Target, a bacterial hemerythrin-like domain-containing protein: MAIVAWNEAFVTGVVTIDQQHRQLFDILNRLHDKSLNAHSDRTDLQASLDRLDQYARFHFTEEERLMEAGRYPDLELHRQSHERFRQKLAELKQLAEEGDLREAFAASLSFLLEFLVRHVQQEDRLYVPWVGRG

Starting binder, a nanobody numbered sequentially along its chain: QVQLVESGGGLVQPGRSLRLSCAASGYTKEILENAWYRQAPGKQRELVASIIINGGTYYADSVKGRFTISRDNGKNTVYLQMNSLKPEDTAVYYCNVNLGGYWGQGTQVTVSS

Co-folded model of the target and the binder:
């Protein structure tokens, strides 16, 4: 039950998006627990990255739908951020299959932390005033 | 090149306090998160406390209300104030940055009557 700190700075006020962001924190915290467990193996990491990939695709689709409906002017820049996430995640999946397991855990954790701090907390707040305008 | 140096450990009686410090040098990426972990003999390393650059904090249930994590961004230093220490807090304490793979040598905390 280790938790990397969810706090009010991550709350957007858009209920469905906040619920989805909390799920991304759950994925991070579970991955973190696995990284500290000496019995965790390559399959554990691969499953975590697959879950992250599936959930992130769902989440990005929902965000882009809200941004488009609200006519958020920087939608394309935001889509580019989502594409960079997907590209990096593909690299991490390859590292998880072919590389050093502990390095792959550490790289995955650091990447997801950066995503939550930069994208979720900072970038996602920019479109919130536009939600529901359209 | 990257160095994480923990200090402030020692032998103390139950109920006393210690303050741990961690200095990071040679780290070129922005530090988004600092954490303290501990490892007792024969046990797995566990997360004790963490702090995110936006101010959010986490504490393991076993230390909530007794331990406080803080950071001094101007000095690139993180602290763990440990109050009301118990024998079960005995462990080597490690700091870490950005959930990464860099670990210091740790600092021993021993709580014994």
């Amino acid at each position: 039950m280790a938790i990397v700190a969810w706090n009010e700075a991550f709350v957007t006020g858009v209920v469905t998006i906040d619920q989805q962001h909390r799920q991304l924190f759950d994925i991070l915290n579970r991955l973190h627990d696995k990284s500290l467990n000496a019995h965790s193996d390559r399959t554990d990491l691969q499953a975590s990255l697959d879950r992250l990939d599936q959930y992130a695709r769902f989440h990005f689709t929902e965000e882009e739908r809200l941004m488009e409906a609200g006519r958020y002017p920087d939608l394309e820049l935001h889509r580019q951020s989502h594409e960079r996430f997907r590209q990096k995640l593909a690299e991490l999946k390859q590292l998880a299959e072919e590389g050093d397991l502990r390095e792959a855990f550490a790289a995955s954790l650091s990447f997801l932390l950066e995503f939550l701090v930069r994208h979720v907390q900072q970038e996602d707040r920019l479109y919130v005033p536009w939600v529901g305008r359209g | 090149q990257v160095q994480l140096v923990e200090s402030g450990g020692g032998l103390v009686q139950p109920g006393r306090s210690l303050r741990l410090s961690c200095a990071a040098s040679g780290y070129t990426k922005e530090i988004l998160e600092n954490a303290w972990y501990r490892q007792a003999p024969g046990k797995q390393r566990e997360l004790v406390a963490s702090i995110i650059i936006n101010g959010g904090t986490y504490y393991a249930d076993s230390v909530k209300g007794r331990f406080t994590i803080s950071r001094d961004n101007g000095k690139n230093t993180v602290y763990l104030q440990m109050n009301s220490l118990k024998p079960e807090d005995t462990a080597v304490y490690y700091c870490n940055v950005n959930l990464g793979g860099y670990w210091g040598q740790g600092t021993q905390v021993t709580v014994s009557s």

The site combines the target's N-terminal segment with neighbouring helices. In CDR1, the binder's Glu30 forms a salt bridge with target Arg118, while its Leu32 and Glu33 lie against target Leu113, Glu114 and Val117. CDR2 covers target Ala2, Val4, Ala9 and Phe10, and CDR3 meets target Leu109, Ser110 and Leu113. From the framework, binder Tyr37 and Leu47 reach target His32.

Every structure and binding effect described here is computed, not measured. Edits always name binder residues, and each variant is built on and compared with the incumbent, the best design so far.

## Variant 1

What does Asn34Met do in CDR1?

Prediction: The variant is far less likely to bind, by the model. Binder Asn34 has no steady contact with the target, yet with methionine there the complex cannot be modelled reliably. The contacts do not explain this.

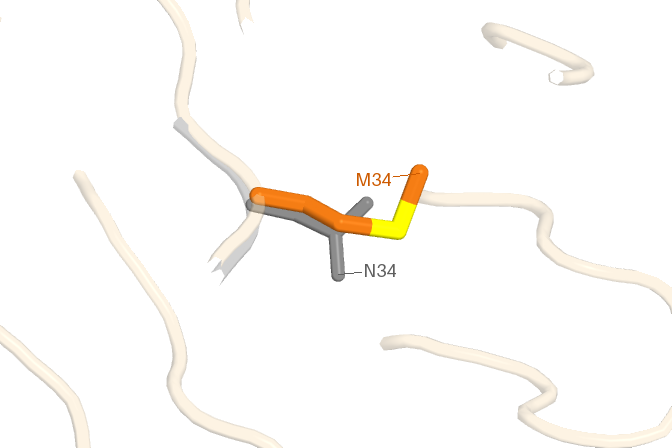
Asn34Met laid onto the earlier design's pose, with the old side chain gray, the new one orange and no target residue (blue in these close-ups) near enough to draw. These views use one predicted model apiece and draw its polar contacts as dashes; the text counts only contacts that most of the models share.

## Variant 2

How does Tyr58Asn + Leu99Phe + Gly100Ser fare?

Prediction: It outperforms the start in silico and becomes the incumbent. Binder Phe99 keeps leucine's contacts with target Leu109 and Leu113 and adds target Ile3, His32 and Ser110. Where binder Tyr58 rested on target Ala2, asparagine hydrogen-bonds to that residue's backbone and touches target Met1 and Ala5. Binder Ser100, like the glycine before it, only grazes the surface. A ring filling a largely hydrophobic hollow and a polar group meeting exposed backbone could both help, but their contributions cannot be separated.

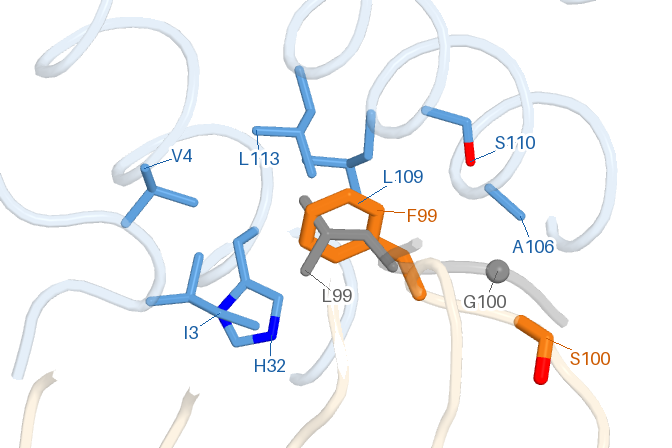
Leu99Phe and Gly100Ser with target Ile3, His32, Leu109, Ser110 and Leu113.

## Variant 3

What follows from Ile52Phe in CDR2?

Prediction: It underperforms by a wide margin in silico. Binder Ile52 sits against target Val4 and Phe10, whereas the ring keeps Val4 and trades Phe10 for Leu113. Binder Glu33 and Ser50 also lose their packing on target Ile3, and binder Asn54 loses its hydrogen bond to target Gln121. The ring may be too bulky to let its neighbours settle.

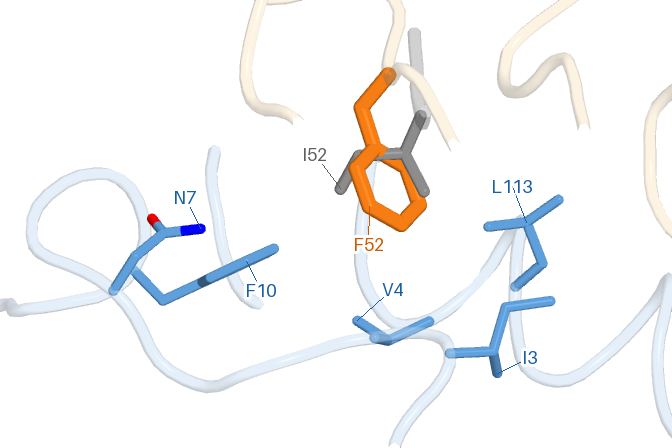
Ile52Phe with target Ile3, Val4, Phe10 and Leu113.

## Variant 4

What about Ala35Trp + Phe99Tyr + Ser100Pro?

Prediction: By the model, this variant is much less likely to bind. Binder Trp35 reaches target Ile3 and Leu113 and bonds to the Ile3 backbone, where alanine hardly made contact. However, binder Ser50 loses its own bond to that backbone, Tyr99 retains only target Ser110, and Pro100 has no steady partner. The new contacts may come at the cost of the well-seated ring at position 99.

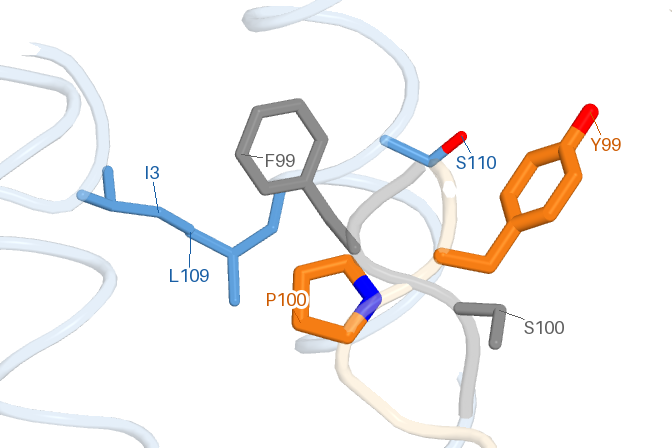
Phe99Tyr and Ser100Pro near target Ile3, Leu109 and Ser110, with the old binder laid onto the new pose.

## Variant 5

What is the effect of Leu32Asp + Asn58Ser + Gly101Arg?

Prediction: The variant falls far short in silico, with no dependable binding pose. In the incumbent, binder Leu32 lies on target Leu113 and Glu114, so aspartate would put a negative charge beside a hydrophobic residue and another acid. That is a plausible cause, although the variant also replaces the backbone-bonding Asn58 and puts a long, charged side chain at Gly101, near target Arg102.

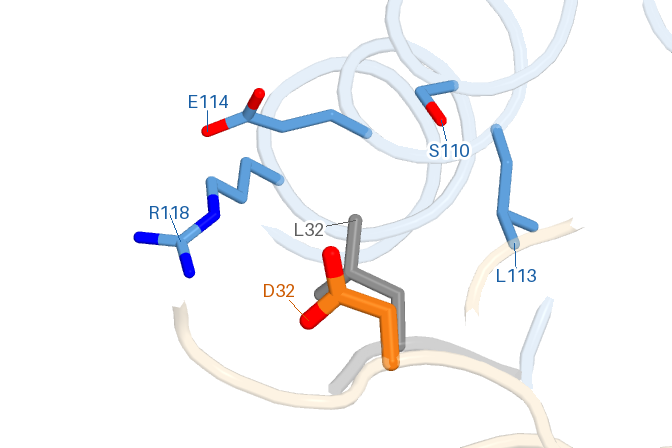
Leu32Asp laid onto the earlier design's pose, with target Ser110, Leu113, Glu114 and Arg118.

## Variant 6

Where does Glu33Tyr + Asn34Met + Ile52Leu land?

Prediction: It is about level with the incumbent in silico and is not kept. Binder Tyr33 preserves glutamate's contacts with target Ile3 and Leu113, adds Val4 and bonds to the Ile3 backbone, while binder Ser50 stops packing on Ile3. Leucine at 52 covers target Val4 and Phe10 as isoleucine does. Binder Met34 has no steady partner, and its presence here shows that the cost seen in variant 1 depends on context.

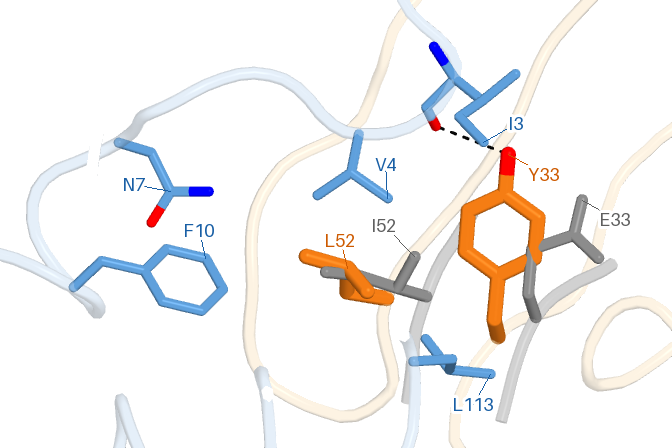
Ile52Leu and Glu33Tyr with target Ile3, Val4, Phe10 and Leu113.

## Variant 7

How does the model treat Asn54Asp?

Prediction: The edit makes the design far less likely to bind, by the model. Binder Asn54 hydrogen-bonds to target Gln121, which aspartate only brushes. The two side chains are nearly the same shape, so the likely trouble is the added charge or the loss of a hydrogen-bond donor.

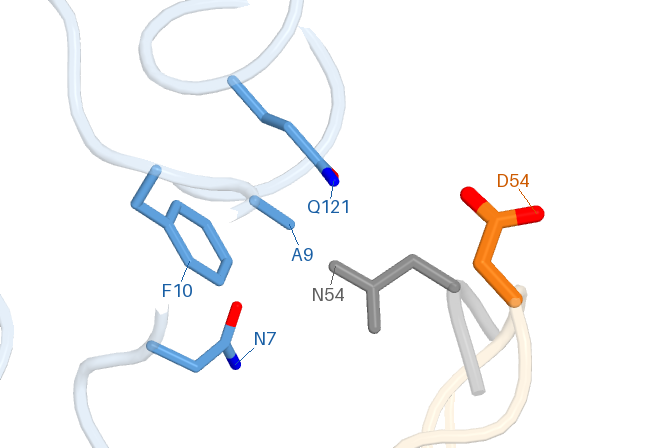
Asn54Asp with target Asn7, Ala9, Phe10 and Gln121.

## Variant 8

What comes of Ser50Ala + Asn54Ser + Phe99Tyr?

Prediction: In silico, it underperforms heavily. Binder Ala50 lacks the hydroxyl with which serine bonds to the backbone of target Ile3, while Ser54 preserves the bond to target Gln121. Binder Tyr99 keeps target Ile3, His32 and Leu109 and gains a hydrogen bond to target Ser35, but loses target Ser110 and Leu113. Either the lost backbone bond or the shifted ring could account for the drop.

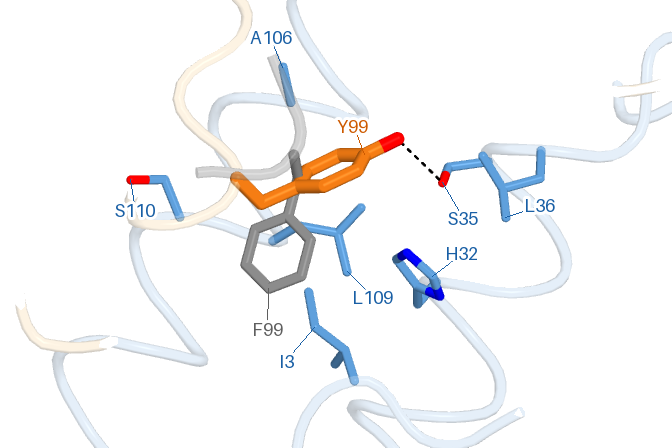
Phe99Tyr with target Ile3, His32, Ser35, Leu109 and Ser110.

## Variant 9

What happens with Glu30Tyr + Phe99Val + Ser100Trp?

Prediction: This variant is much less likely to bind, by the model, and its placement is uncertain. Tyrosine cannot reproduce binder Glu30's salt bridge to target Arg118. Valine is probably too short to span the hollow that Phe99 fills, and tryptophan adds bulk where serine just skims target Ala106. Any of these could contribute.

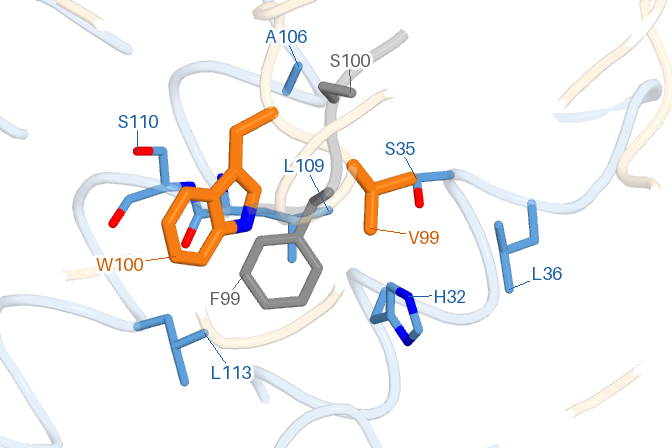
Phe99Val and Ser100Trp with target His32, Ala106, Leu109, Ser110 and Leu113.

## Variant 10

What does Asn98Leu do in CDR3?

Prediction: It underperforms sharply in silico and yields no trustworthy pose. Binder Asn98 makes a backbone hydrogen bond with target Ser110, which a side-chain swap need not break, so the contacts offer no direct explanation. Asparagine may help hold the loop in shape.

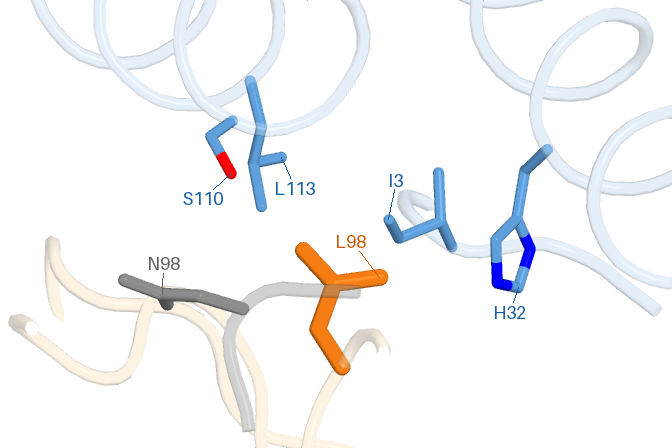
Asn98Leu with target Ile3, His32, Ser110 and Leu113.

## Variant 11

How does Ser50Trp + Phe99Trp + Gly101Tyr compare?

Prediction: The model rates it far less likely to bind and cannot place it with confidence. All three side chains grow. Binder Ser50 and Phe99 already sit against target Ile3, so tryptophans could crowd that residue, and Ser50's hydroxyl is lost too. The role of binder Tyr101 is unresolved.

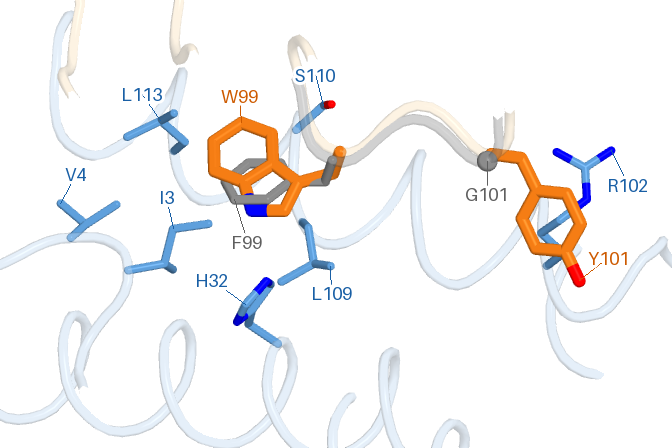
Phe99Trp and Gly101Tyr laid onto the earlier design's pose, with target Ile3, His32, Arg102, Leu109 and Leu113.

## Variant 12

What results from Ile52Tyr + Asn54Thr + Asn98Ser?

Prediction: It trails the incumbent by a long way in silico, without a reliable pose. Binder Ile52's spot on target Val4 and Phe10 again receives a ring, and the asparagines linked to target Gln121 and Ser110 are both replaced. The result fits the earlier sensitivity of all three positions without singling one out.

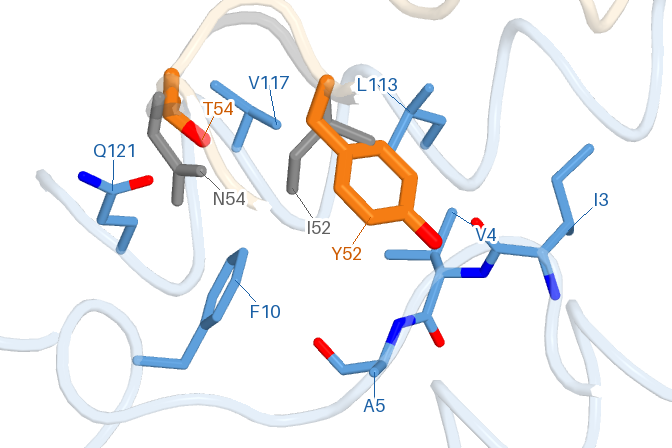
Ile52Tyr and Asn54Thr laid onto the earlier design's pose, with target Val4, Phe10, Val117 and Gln121.

## Variant 13

What is the outcome of Glu33Leu in CDR1?

Prediction: The variant is more likely to bind, by the model, and takes over as incumbent. Binder Glu33 lies against target Ile3 and Leu113, where its charge has no complementary partner. Leucine keeps both contacts and adds target Val4, probably suiting this oily patch better. Elsewhere, binder Gln44 gains a bond to the backbone of target Ala38, while binder Ile52 leaves target Phe10 and binder Asn58 leaves target Ala5.

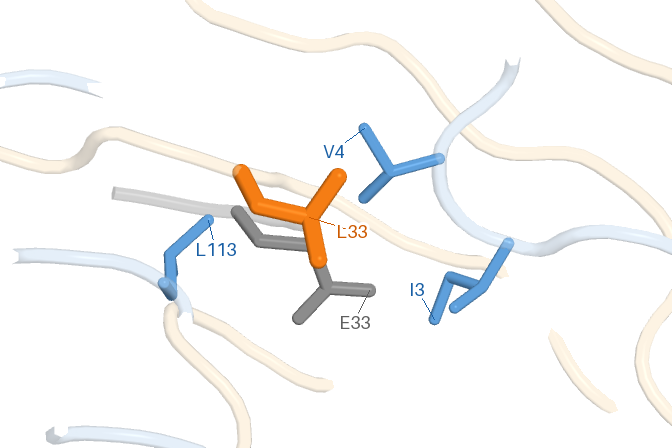
Glu33Leu with target Ile3, Val4 and Leu113.

## Variant 14

What does Tyr59Phe do in CDR2?

Prediction: It is about as likely to bind, by the model, so the incumbent stays. With either ring, binder position 59 makes only glancing contact with target Met1, which suggests that the hydroxyl contributes little.

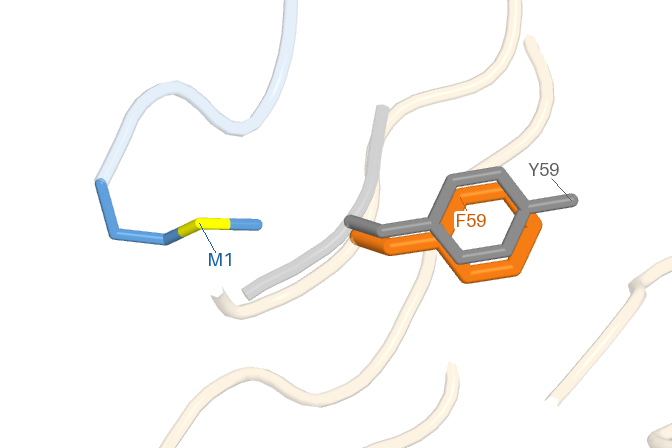
Tyr59Phe with target Met1.

## Variant 15

How does Glu30Gly + Leu33Tyr + Ile52Pro perform?

Prediction: It underperforms greatly in silico. Glycine removes binder Glu30's salt bridge to target Arg118, though binder Lys29 gains a backbone hydrogen bond with that arginine. Proline gives up binder Ile52's packing on target Val4 and Val117. Binder Tyr33 keeps leucine's partners and bonds to the target Ile3 backbone as in variant 6, making the other two edits the likelier causes.

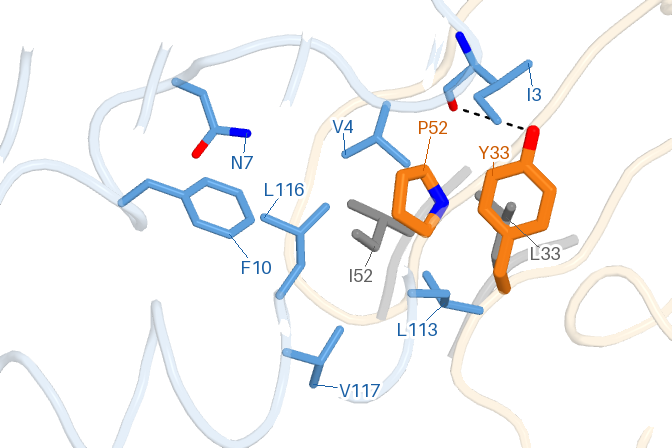
Leu33Tyr and Ile52Pro with target Ile3, Val4, Leu113 and Val117.

## Variant 16

What follows from Asn58His + Asn98Ile + Gly101Tyr?

Prediction: By the model, it is less likely to bind. Binder His58 rests on target Met1, Ala2 and Ala5 but lacks asparagine's bond to the Ala2 backbone. Binder Ile98 loses the bond to target Ser110 and the packing on target Leu113. Binder Tyr101 reaches target Arg102 and Glu103, where glycine offered little, but this gain at the rim apparently cannot offset the losses.

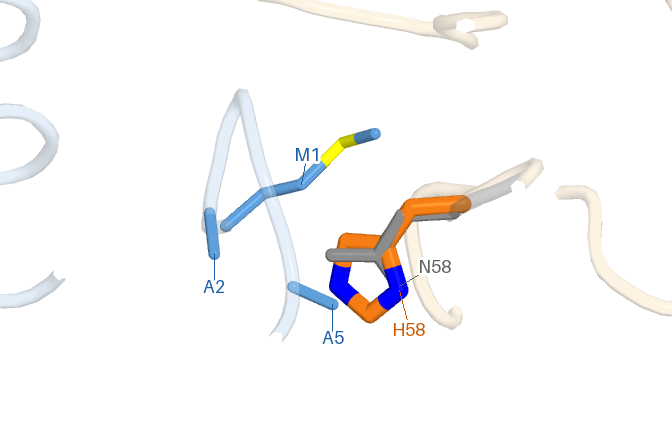
Asn58His with target Met1, Ala2 and Ala5.

## Variant 17

What about Leu33Val + Ala35Ser + Asn58Asp?

Prediction: The variant substantially underperforms in silico. The shorter binder Val33 keeps target Leu113 but loses target Ile3 and Val4. Binder Ser35 remains as marginal as alanine, and binder Asp58 preserves the bond to the target Ala2 backbone. Binder Gln44 also loses its bond to target Ala38. Reduced packing at 33 is a reasonable suspect, though the new charge at 58 could matter too.

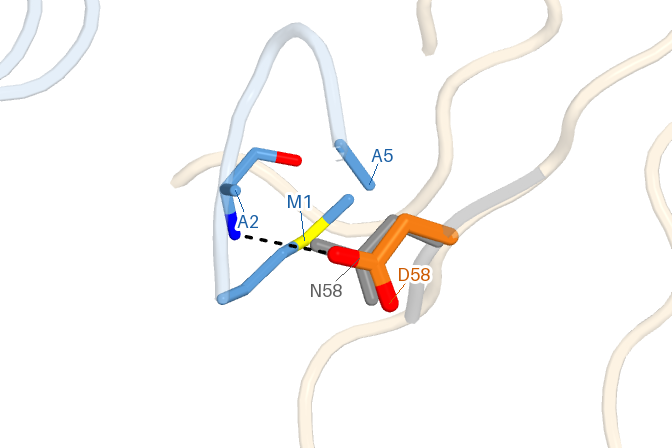
Asn58Asp with target Met1, Ala2 and Ala5.

## The resulting design

The best design is variant 13, carrying Glu33Leu + Tyr58Asn + Leu99Phe + Gly100Ser. It far outperforms the start in silico, and its interface is predicted with confidence.

Final sequence: QVQLVESGGGLVQPGRSLRLSCAASGYTKEILLNAWYRQAPGKQRELVASIIINGGTNYADSVKGRFTISRDNGKNTVYLQMNSLKPEDTAVYYCNVNFSGYWGQGTQVTVSS

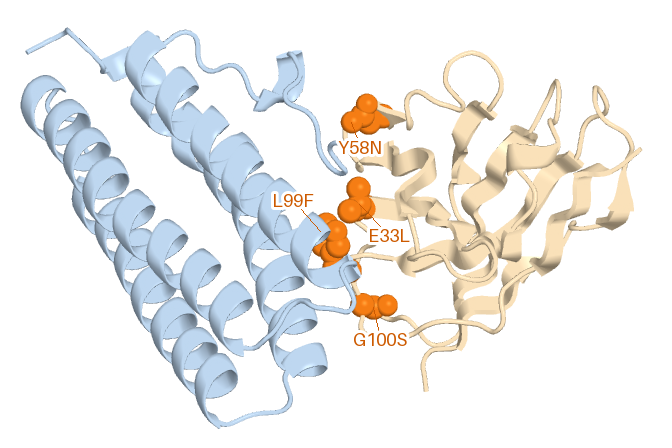
The whole final complex, with the target pale blue, the binder pale orange and the side chains that differ from the start as orange spheres.

## What this target wants

The predictions favor a hydrophobic centre around target Ile3, Val4 and Leu113. Binder Leu33 covers all three, and its advantage over glutamate is the only gain isolated to a single edit. Binder Phe99 fills the hollow lined by target Ile3, Leu28, His32, Leu109 and Leu113. Position 52 suits a medium aliphatic side chain against target Val4 and Val117, with binder Leu32 covering the helix alongside.

Around that centre, the favored design uses small, neutral polar residues: binder Ser50 and Asn58 for the target's N-terminal backbone, Asn54 for target Gln121 and Asn98 beside target Ser110. It also keeps binder Glu30 paired with target Arg118 and binder Tyr37 bonded to target His32, though neither is tested alone.

The clearest edits to avoid are phenylalanine at 52, aspartate at 54 and leucine at 98, each with a large predicted cost by itself, and methionine at 34 is a context-dependent risk. Replacing Phe99 or Ser50, shortening Leu33 and removing the charge at 30 appear only in underperforming combinations, so the predictions argue against them with less certainty.